Biochemist: The target is an HTH LytTR-type domain-containing protein from Cytophagales.

Target sequence: MNHFSLSQHPGVHIGAHTRVQITEIVYCEGDRNYTHVHFVRRPKLTLSVTMRVLHERLGEQGFLRISRSAVVNLDYIAHYDSRQVILRNGLALPIARRRRKQVQSALESIF

Starting nanobody, numbered sequentially along the chain: EVQLVESGGGLVQPGGSLRLSCAASGFDFELYVIAWFRQAPGKEREGVSGIRALGGKTYYADSVKGRFTISSDNAKNTVYLQMNSLRPEDTAVYYCARQARVSRLNLDLSNYGYWGKGTLVTVSS

In silico complex, binder last:
């Protein structure tokens, strides 16, 4: 019997004295000076931080910015093409036109 | 939750072949890299081969290129490792593992968070 299991992370501090597990996050939505964090099984959380700051807190691996207003958790992608990402809950999020080459290159390097 | 069950190990003579299977459940099978690692007695666990069914990318350690082939059957949620031209140095416990997060395919042990119990492969005269 030999196990090589990762311990569950204690969560990531995202603001408002809140720590969450990365696996709970579906995507983040930008709204001017606020960022909405959308979760699998709990109400969304609104933070007074920019998308850039939040993305840095979440870490480079596992999250991809696809537009000015959207950062997606790669674990939650069901499908993608050059114009959009479709999440496992059925939500389709557009990829910004000026980001399409960059986003496509990133997705192709992973998938 | 996440489960990975290996089978197909056994005793084989040098030059022989074996096919390992890894039955997966509890996650989106196509999305995550599933890989084989192996550990010989007294040695560190090392990556052998990996596949992501979505997109079909595969990767092989140099020591097994040309001899081993990884594949998947998405309908059965199963990954296979066909091992040909086996050598005594291939003797090890072979583990199936799933990447902890969706990220670039690699055989870096630290990127794998879910493991099977392993299946023993012995290559001996």

The structures and binding outcomes here are all computed predictions, with no affinity measurements behind them.

What happens when the binder's Arg101, in CDR3, goes to Ser?

Structural biologist: That is predicted to be severely damaging. Arg101 forms a salt bridge with the target's Asp75 and hydrogen bonds to its Asn73 and Gly62 backbone. Serine has neither the charge nor the reach, which probably explains why the variant has no reliable binding pose.

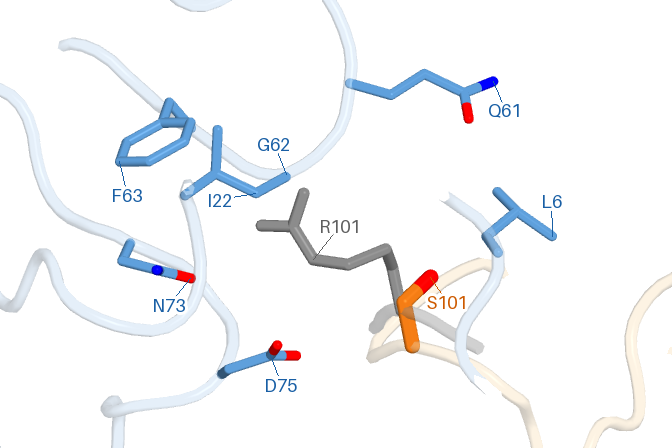
Arg101 to Ser near target Gly62, Asn73 and Asp75, with the old side chain gray, the new one orange and target residues blue. Here and below, any dashes link polar atoms that lie close in one sampled model; the discussion ignores those that don't recur across predictions.

Biochemist: How about Arg101 to Leu?

Structural biologist: Again the prediction is heavily damaging, with no dependable pose. Leucine could mimic part of arginine's hydrocarbon stem, but its side chain cannot donate hydrogen bonds or pair with the target's Asp75. Bulk alone appears insufficient.

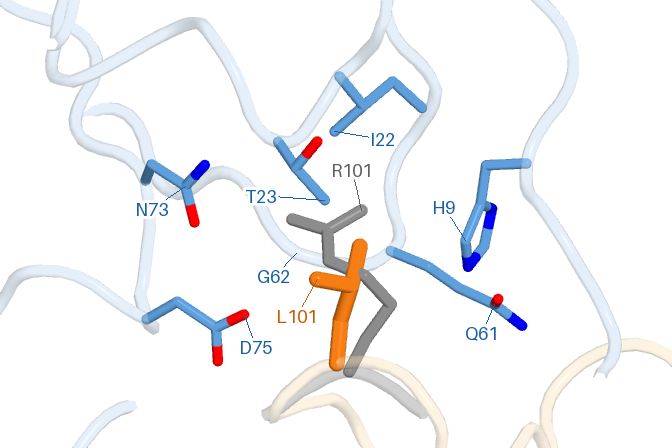
Arg101 to Leu near target Ile22, Gly62, Asn73 and Asp75.

Biochemist: And Gly113 to Leu, further along CDR3?

Structural biologist: It is predicted to be tolerated, with no real change. Glycine grazes the target's Ser5 and Leu6, and leucine only grazes Phe4 and Leu6. Elsewhere, binder Arg101 gains contact with target Ile22, while binder Lys57 loses a hydrogen bond to the target's Ser109 backbone. The starting design remains the incumbent.

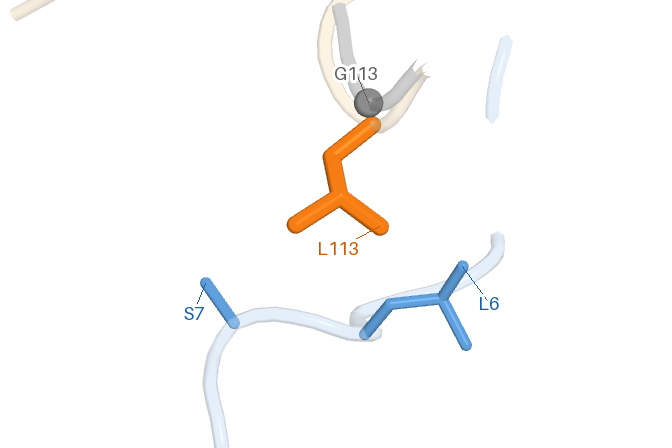
Gly113 to Leu beside target Leu6 and Ser7.

Biochemist: What does Leu54 to Met do in CDR2?

Structural biologist: This substitution is predicted to be advantageous, and the variant becomes the incumbent. Both side chains rest against the target's Phe111, so the contacts alone don't explain the gain. Methionine is unbranched and flexible, with a polarizable sulfur, and may fit the aromatic ring more closely.

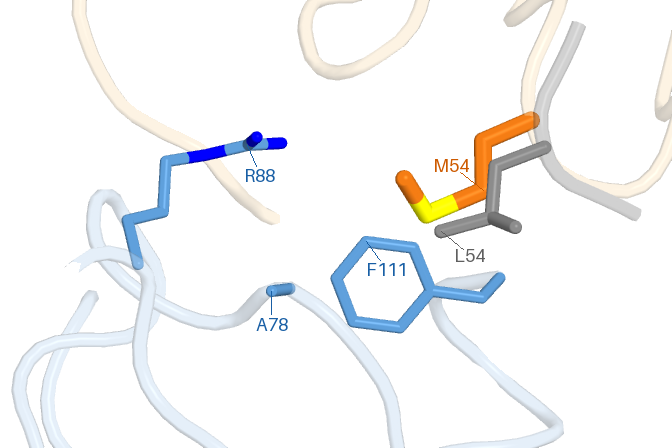
Leu54 to Met near target Ala78, Arg88 and Phe111.

Biochemist: With Met54 in place, what about Arg52 to Ile, also in CDR2?

Structural biologist: The predicted effect is very damaging. Arg52 lies against the target's Ile110 and Phe111 and hydrogen bonds to the Ile110 backbone. Isoleucine is hydrophobic but shorter, and its side chain cannot make that bond. The variant cannot be placed on the target with confidence.

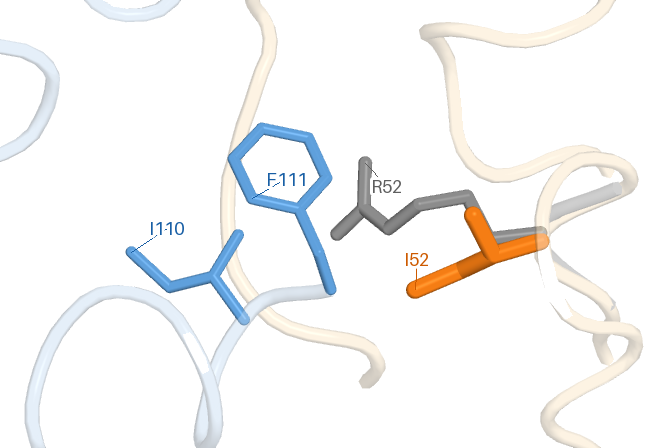
Arg52 to Ile, laid onto the earlier design's pose, near target Ile110 and Phe111.

Biochemist: What comes of Gly55 to Pro in the same loop?

Structural biologist: Proline is predicted to be strongly damaging here. Like glycine, it only brushes the target's Phe111, but the binder's Met54 and Lys57 both lose their packing against that ring. Glycine allows backbone angles that proline forbids, so the substitution may reshape the loop that positions them.

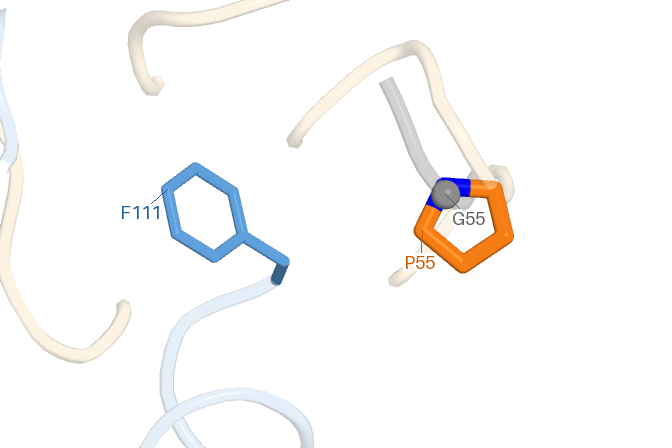
Gly55 to Pro beside target Phe111.

Biochemist: And Val102 to Pro, in CDR3?

Structural biologist: Severely damaging, according to the prediction. Val102 nestles against the target's Leu74, Asp75 and Phe111, and its backbone hydrogen bonds to Asp75. Proline lacks an amide hydrogen and restricts the chain, which could disrupt both the bond and the fit. No trustworthy pose emerges.

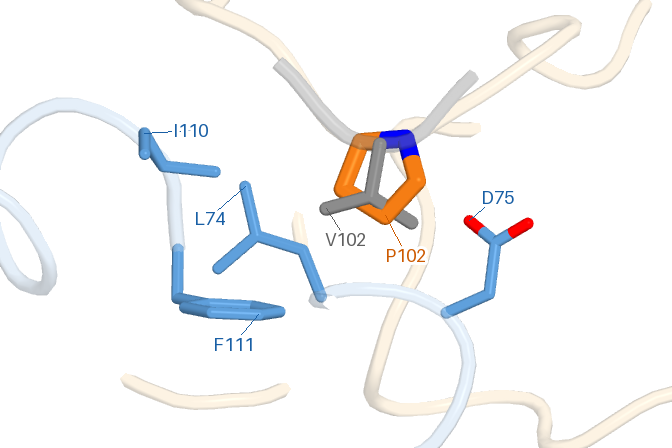
Val102 to Pro near target Leu74, Asp75 and Phe111.

Biochemist: How does Arg101 to Glu fare?

Structural biologist: It is predicted to be highly damaging, and the pose is unreliable. In the incumbent's arrangement, glutamate would bring a negative charge toward the target's Asp75, where arginine made a salt bridge. Repulsion may contribute, but uncharged serine and leucine also fare badly, so losing arginine's interactions seems enough.

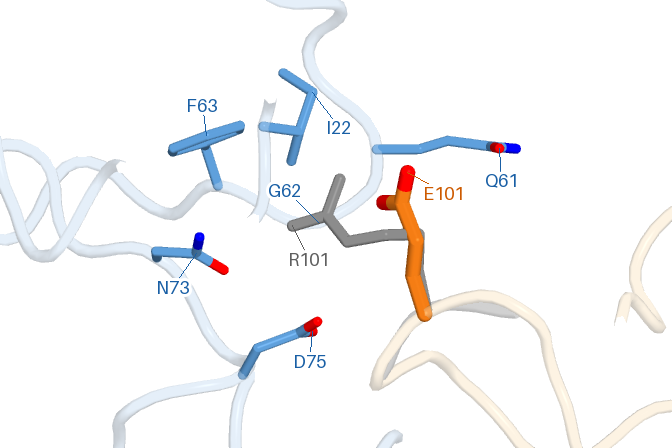
Arg101 to Glu, laid onto the earlier design's pose, near target Gly62, Asn73 and Asp75.

Biochemist: What about Gly113 to Ser?

Structural biologist: Serine is predicted to be tolerated and essentially neutral, so the incumbent stays. It skims the target's Ser5, where glycine skimmed Ser5 and Leu6. Taken with the leucine variant, this suggests a peripheral position with room to spare and little to grip.

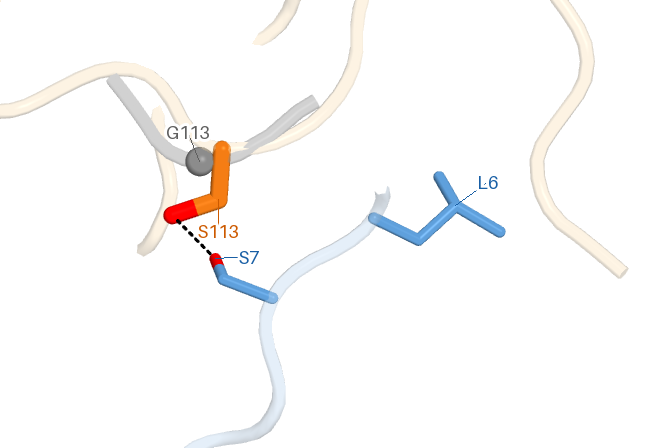
Gly113 to Ser beside target Leu6 and Ser7.

Biochemist: Suppose Asp28 to Val in CDR1, Arg52 to Gly and Val102 to Ile come together?

Structural biologist: Together they are predicted to be very damaging, leaving no credible pose. The binder gives up Asp28's salt bridge with target Arg88 and the Arg52 side chain that holds target Ile110 and Phe111. Isoleucine also adds bulk where Val102 meets target Leu74. The blame can't be apportioned, so this says little about Ile102 alone.

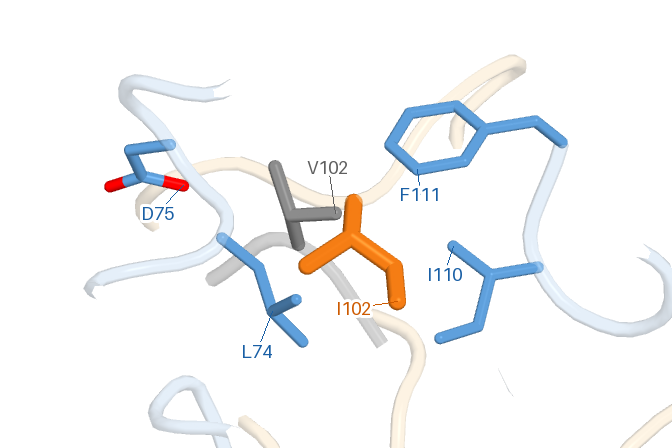
Val102 to Ile near target Leu74, Asp75 and Phe111.

Biochemist: What of Tyr32 to Phe in CDR1, with Ser103 to Asp and Leu109 to Lys in CDR3?

Structural biologist: This combination is predicted to be advantageous and becomes the incumbent. Phe32 keeps tyrosine's packing against the target's Asp75 but gives up its hydrogen bond. Asp103 lightly touches target Gln61 as well as Ile110, which serine already grazed. Binder position 109 makes no lasting contact before or after. The binder's Arg104 also settles against target Ser109 and Ile110. This variant alone can't show which substitution helps.

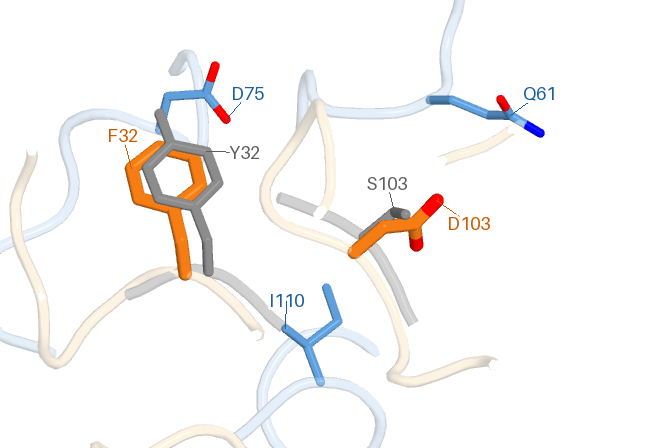
Tyr32 to Phe and Ser103 to Asp near target Gln61, Asp75 and Ile110.

Biochemist: From there, what about Asp28 to Gln, Lys57 to Tyr in CDR2, and Gly113 to Val?

Structural biologist: The set is predicted to be badly damaging, and its pose is uncertain. Glutamine removes the charge that pairs with target Arg88. Lys57 hydrogen bonds to the backbone of target Glu108 and Ser109 and leans on Phe111, an arrangement a rigid tyrosine may not reproduce. Those losses seem likelier causes than the change at peripheral position 113, but none is isolated.

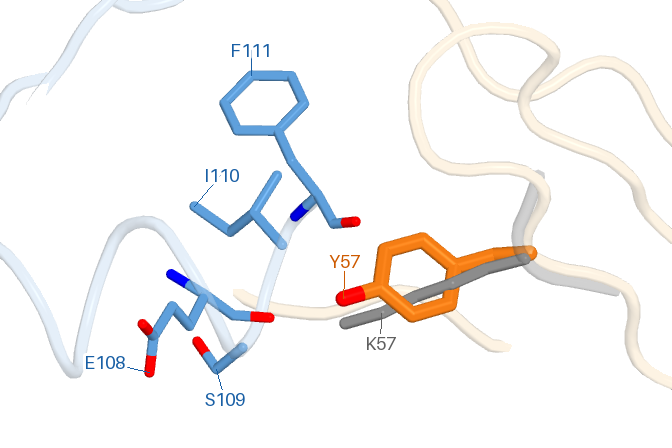
Lys57 to Tyr, laid onto the earlier design's pose, near target Glu108, Ser109 and Phe111.

Biochemist: And Arg52 to Ile, combined with Ala100 to Tyr and Ser110 to Ala in CDR3?

Structural biologist: Predictions make this severely damaging too, with no convincing pose. Ile52 was already very costly by itself and could account for the result. Ala100 sits against the target's Phe4, where tyrosine might be crowded, and the binder's Ser110 has no persistent target contact. Neither of those substitutions can be judged separately.

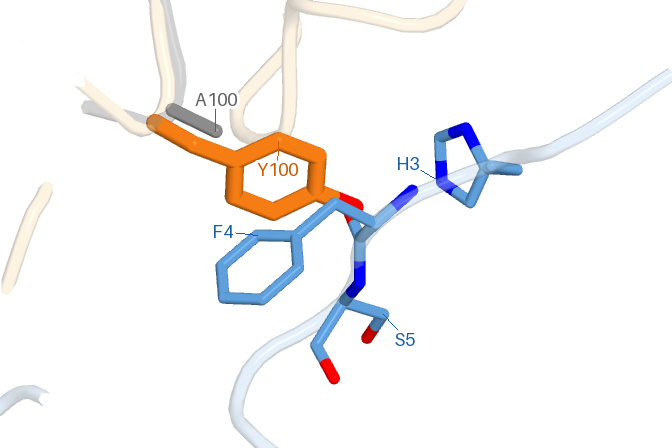
Ala100 to Tyr, laid onto the earlier design's pose, near target His3, Phe4 and Ser5.

Biochemist: What does Asp103 to Tyr do?

Structural biologist: It is predicted to be strongly damaging. Aspartate only brushes the target's Gln61 and Ile110, whereas tyrosine presses against Gln61 and Gly62, so the added contact doesn't explain the loss. Possibly the large ring fits awkwardly beside Gly62, whose backbone is a partner of the binder's Arg101.

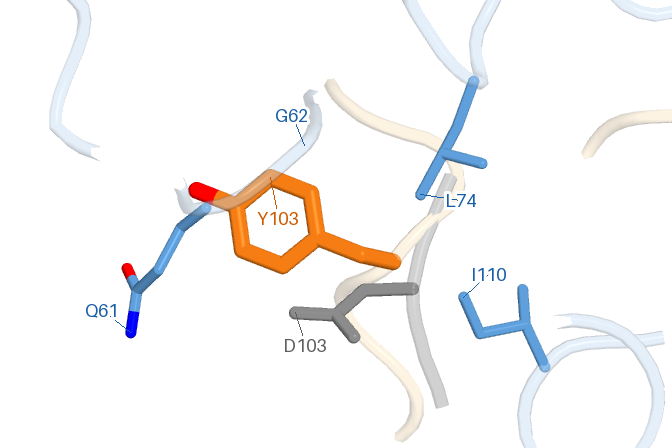
Asp103 to Tyr near target Gln61, Gly62 and Ile110.

Biochemist: How about returning Phe32 to Tyr?

Structural biologist: The reversal is predicted to be damaging, though less drastically. Either ring packs against the target's Asp75, and here tyrosine does not regain its earlier hydrogen bond. Its hydroxyl may be costly to pull out of water for too little return. This isolates position 32 and suggests phenylalanine contributed to the earlier combined gain, so Phe32 stays.

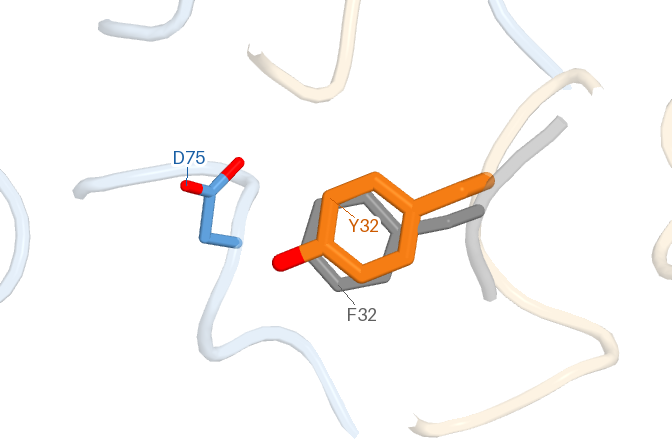
Phe32 to Tyr beside target Asp75.

Biochemist: What happens with Asp28 to Asn, Phe32 to Val and, in CDR3, Arg104 to Glu?

Structural biologist: A heavily damaging effect is predicted, and no dependable pose remains. Asparagine cannot form the salt bridge with target Arg88, valine removes the ring lying on target Asp75, and glutamate reverses the charge of a residue resting on target Ser109 and Ile110. Any or all could matter.

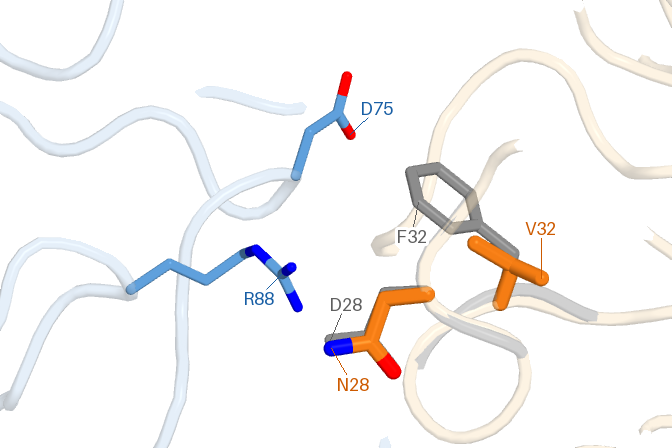
Asp28 to Asn and Phe32 to Val, laid onto the earlier design's pose, near target Asp75 and Arg88.

Biochemist: And Arg52 to Ser?

Structural biologist: That is predicted to be very damaging, again without a reliable pose. Serine can hydrogen bond, but is probably too short to reach the target's Ile110 backbone or cover Phe111. Since isoleucine fares badly too, the position seems to need arginine's length and polar tip together.

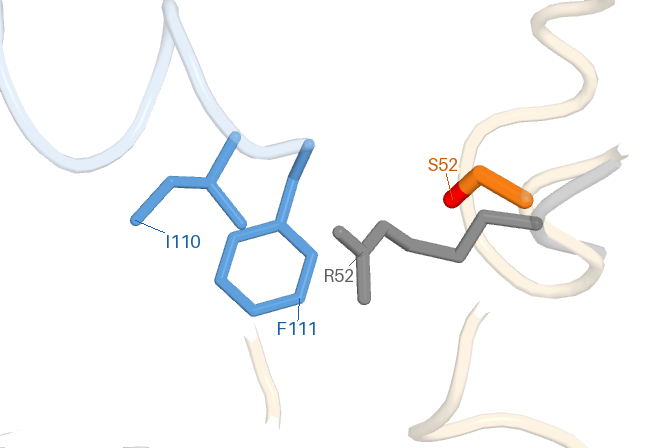
Arg52 to Ser, laid onto the earlier design's pose, near target Ile110 and Phe111.

Biochemist: What about Asp103 to Ser, Gly113 to Ala and Tyr114 to Val, all in CDR3?

Structural biologist: They are predicted to be tolerated, with no net change, so the incumbent holds. Ser103 grazes target Ile110 but no longer Gln61, while Ala113 and Val114 just reach target Leu6. The binder's Glu1 gains a hydrogen bond to target His3. Binder Lys57 trades its bond to target Ser109 for packing on Ile110, a contact binder Arg104 loses. These shifts may cancel, and they hint that aspartate is dispensable at 103.

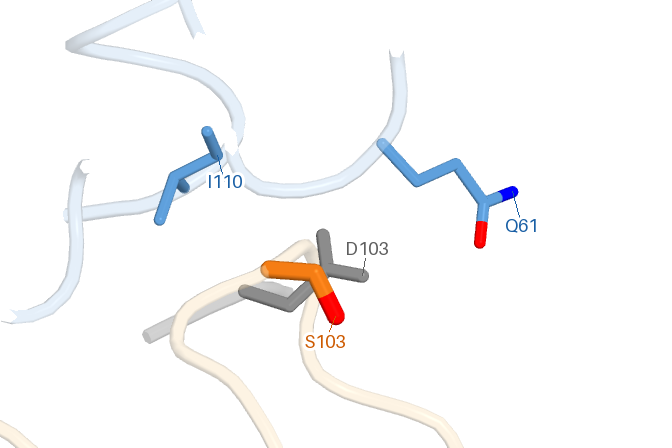
Asp103 to Ser near target Gln61 and Ile110.

Biochemist: How does Asp103 to Ile fare?

Structural biologist: Isoleucine is predicted to be advantageous, making this the new incumbent. It packs against the target's Gln61, which aspartate only brushed. Binder Lys57 again swaps its bond to target Ser109 for packing on Ile110, and binder Arg104 loses its packing on both. Tyrosine also reached Gln61, so the gain may come from a compact hydrophobic side chain that does so without crowding Gly62.

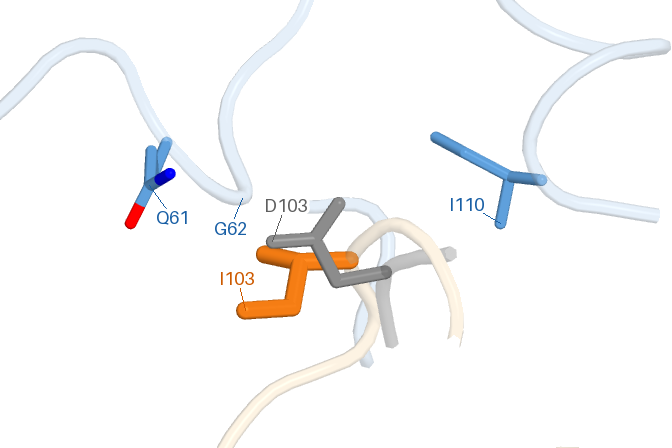
Asp103 to Ile near target Gln61, Gly62 and Ile110.

Biochemist: Which design is best overall?

Structural biologist: That Ile103 variant, which is predicted to bind far better than the start and has a confidently modelled interface. It carries Tyr32 to Phe, Leu54 to Met, Ser103 to Ile and Leu109 to Lys, although Lys109 is never assessed alone.

Final sequence: EVQLVESGGGLVQPGGSLRLSCAASGFDFELFVIAWFRQAPGKEREGVSGIRAMGGKTYYADSVKGRFTISSDNAKNTVYLQMNSLRPEDTAVYYCARQARVIRLNLDKSNYGYWGKGTLVTVSS

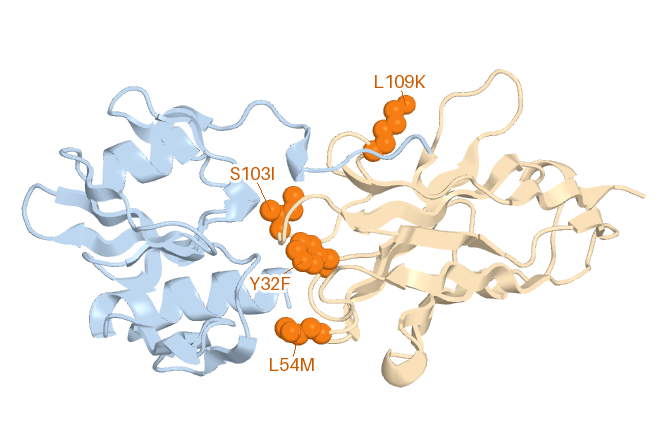
The whole final complex, with the target pale blue, the binder pale orange and side chains that differ from the start as orange spheres.

Biochemist: So what does this target want from a binder?

Structural biologist: The predictions favor a grip centred on the target's Asp75 and Phe111. At binder position 101 they favor arginine, which pairs with Asp75 and hydrogen bonds to target Asn73 and Gly62. Beside it, Val102 offers a small hydrophobic side chain to target Leu74 and Phe111 and a backbone bond to Asp75. Phenylalanine is preferred over tyrosine at binder position 32, and a compact hydrophobic residue at 103 suits target Gln61.

Around the target's Phe111, they favor the binder's Met54 and Leu31 for packing, with long, basic Arg52 and Lys57 reaching the backbone of target Ile110 and Glu108. Binder Asp28 pairs with target Arg88, and framework Trp115 rests on target Phe4. The case for Leu31 and Trp115 comes from contacts alone, and Asp28 and Lys57 change only in combinations.

The predictions argue against replacing the binder's Arg52 or Arg101, placing proline at 55 or 102, or putting a bulky tyrosine at 103. Binder position 113 accepts several side chains, with no predicted gain.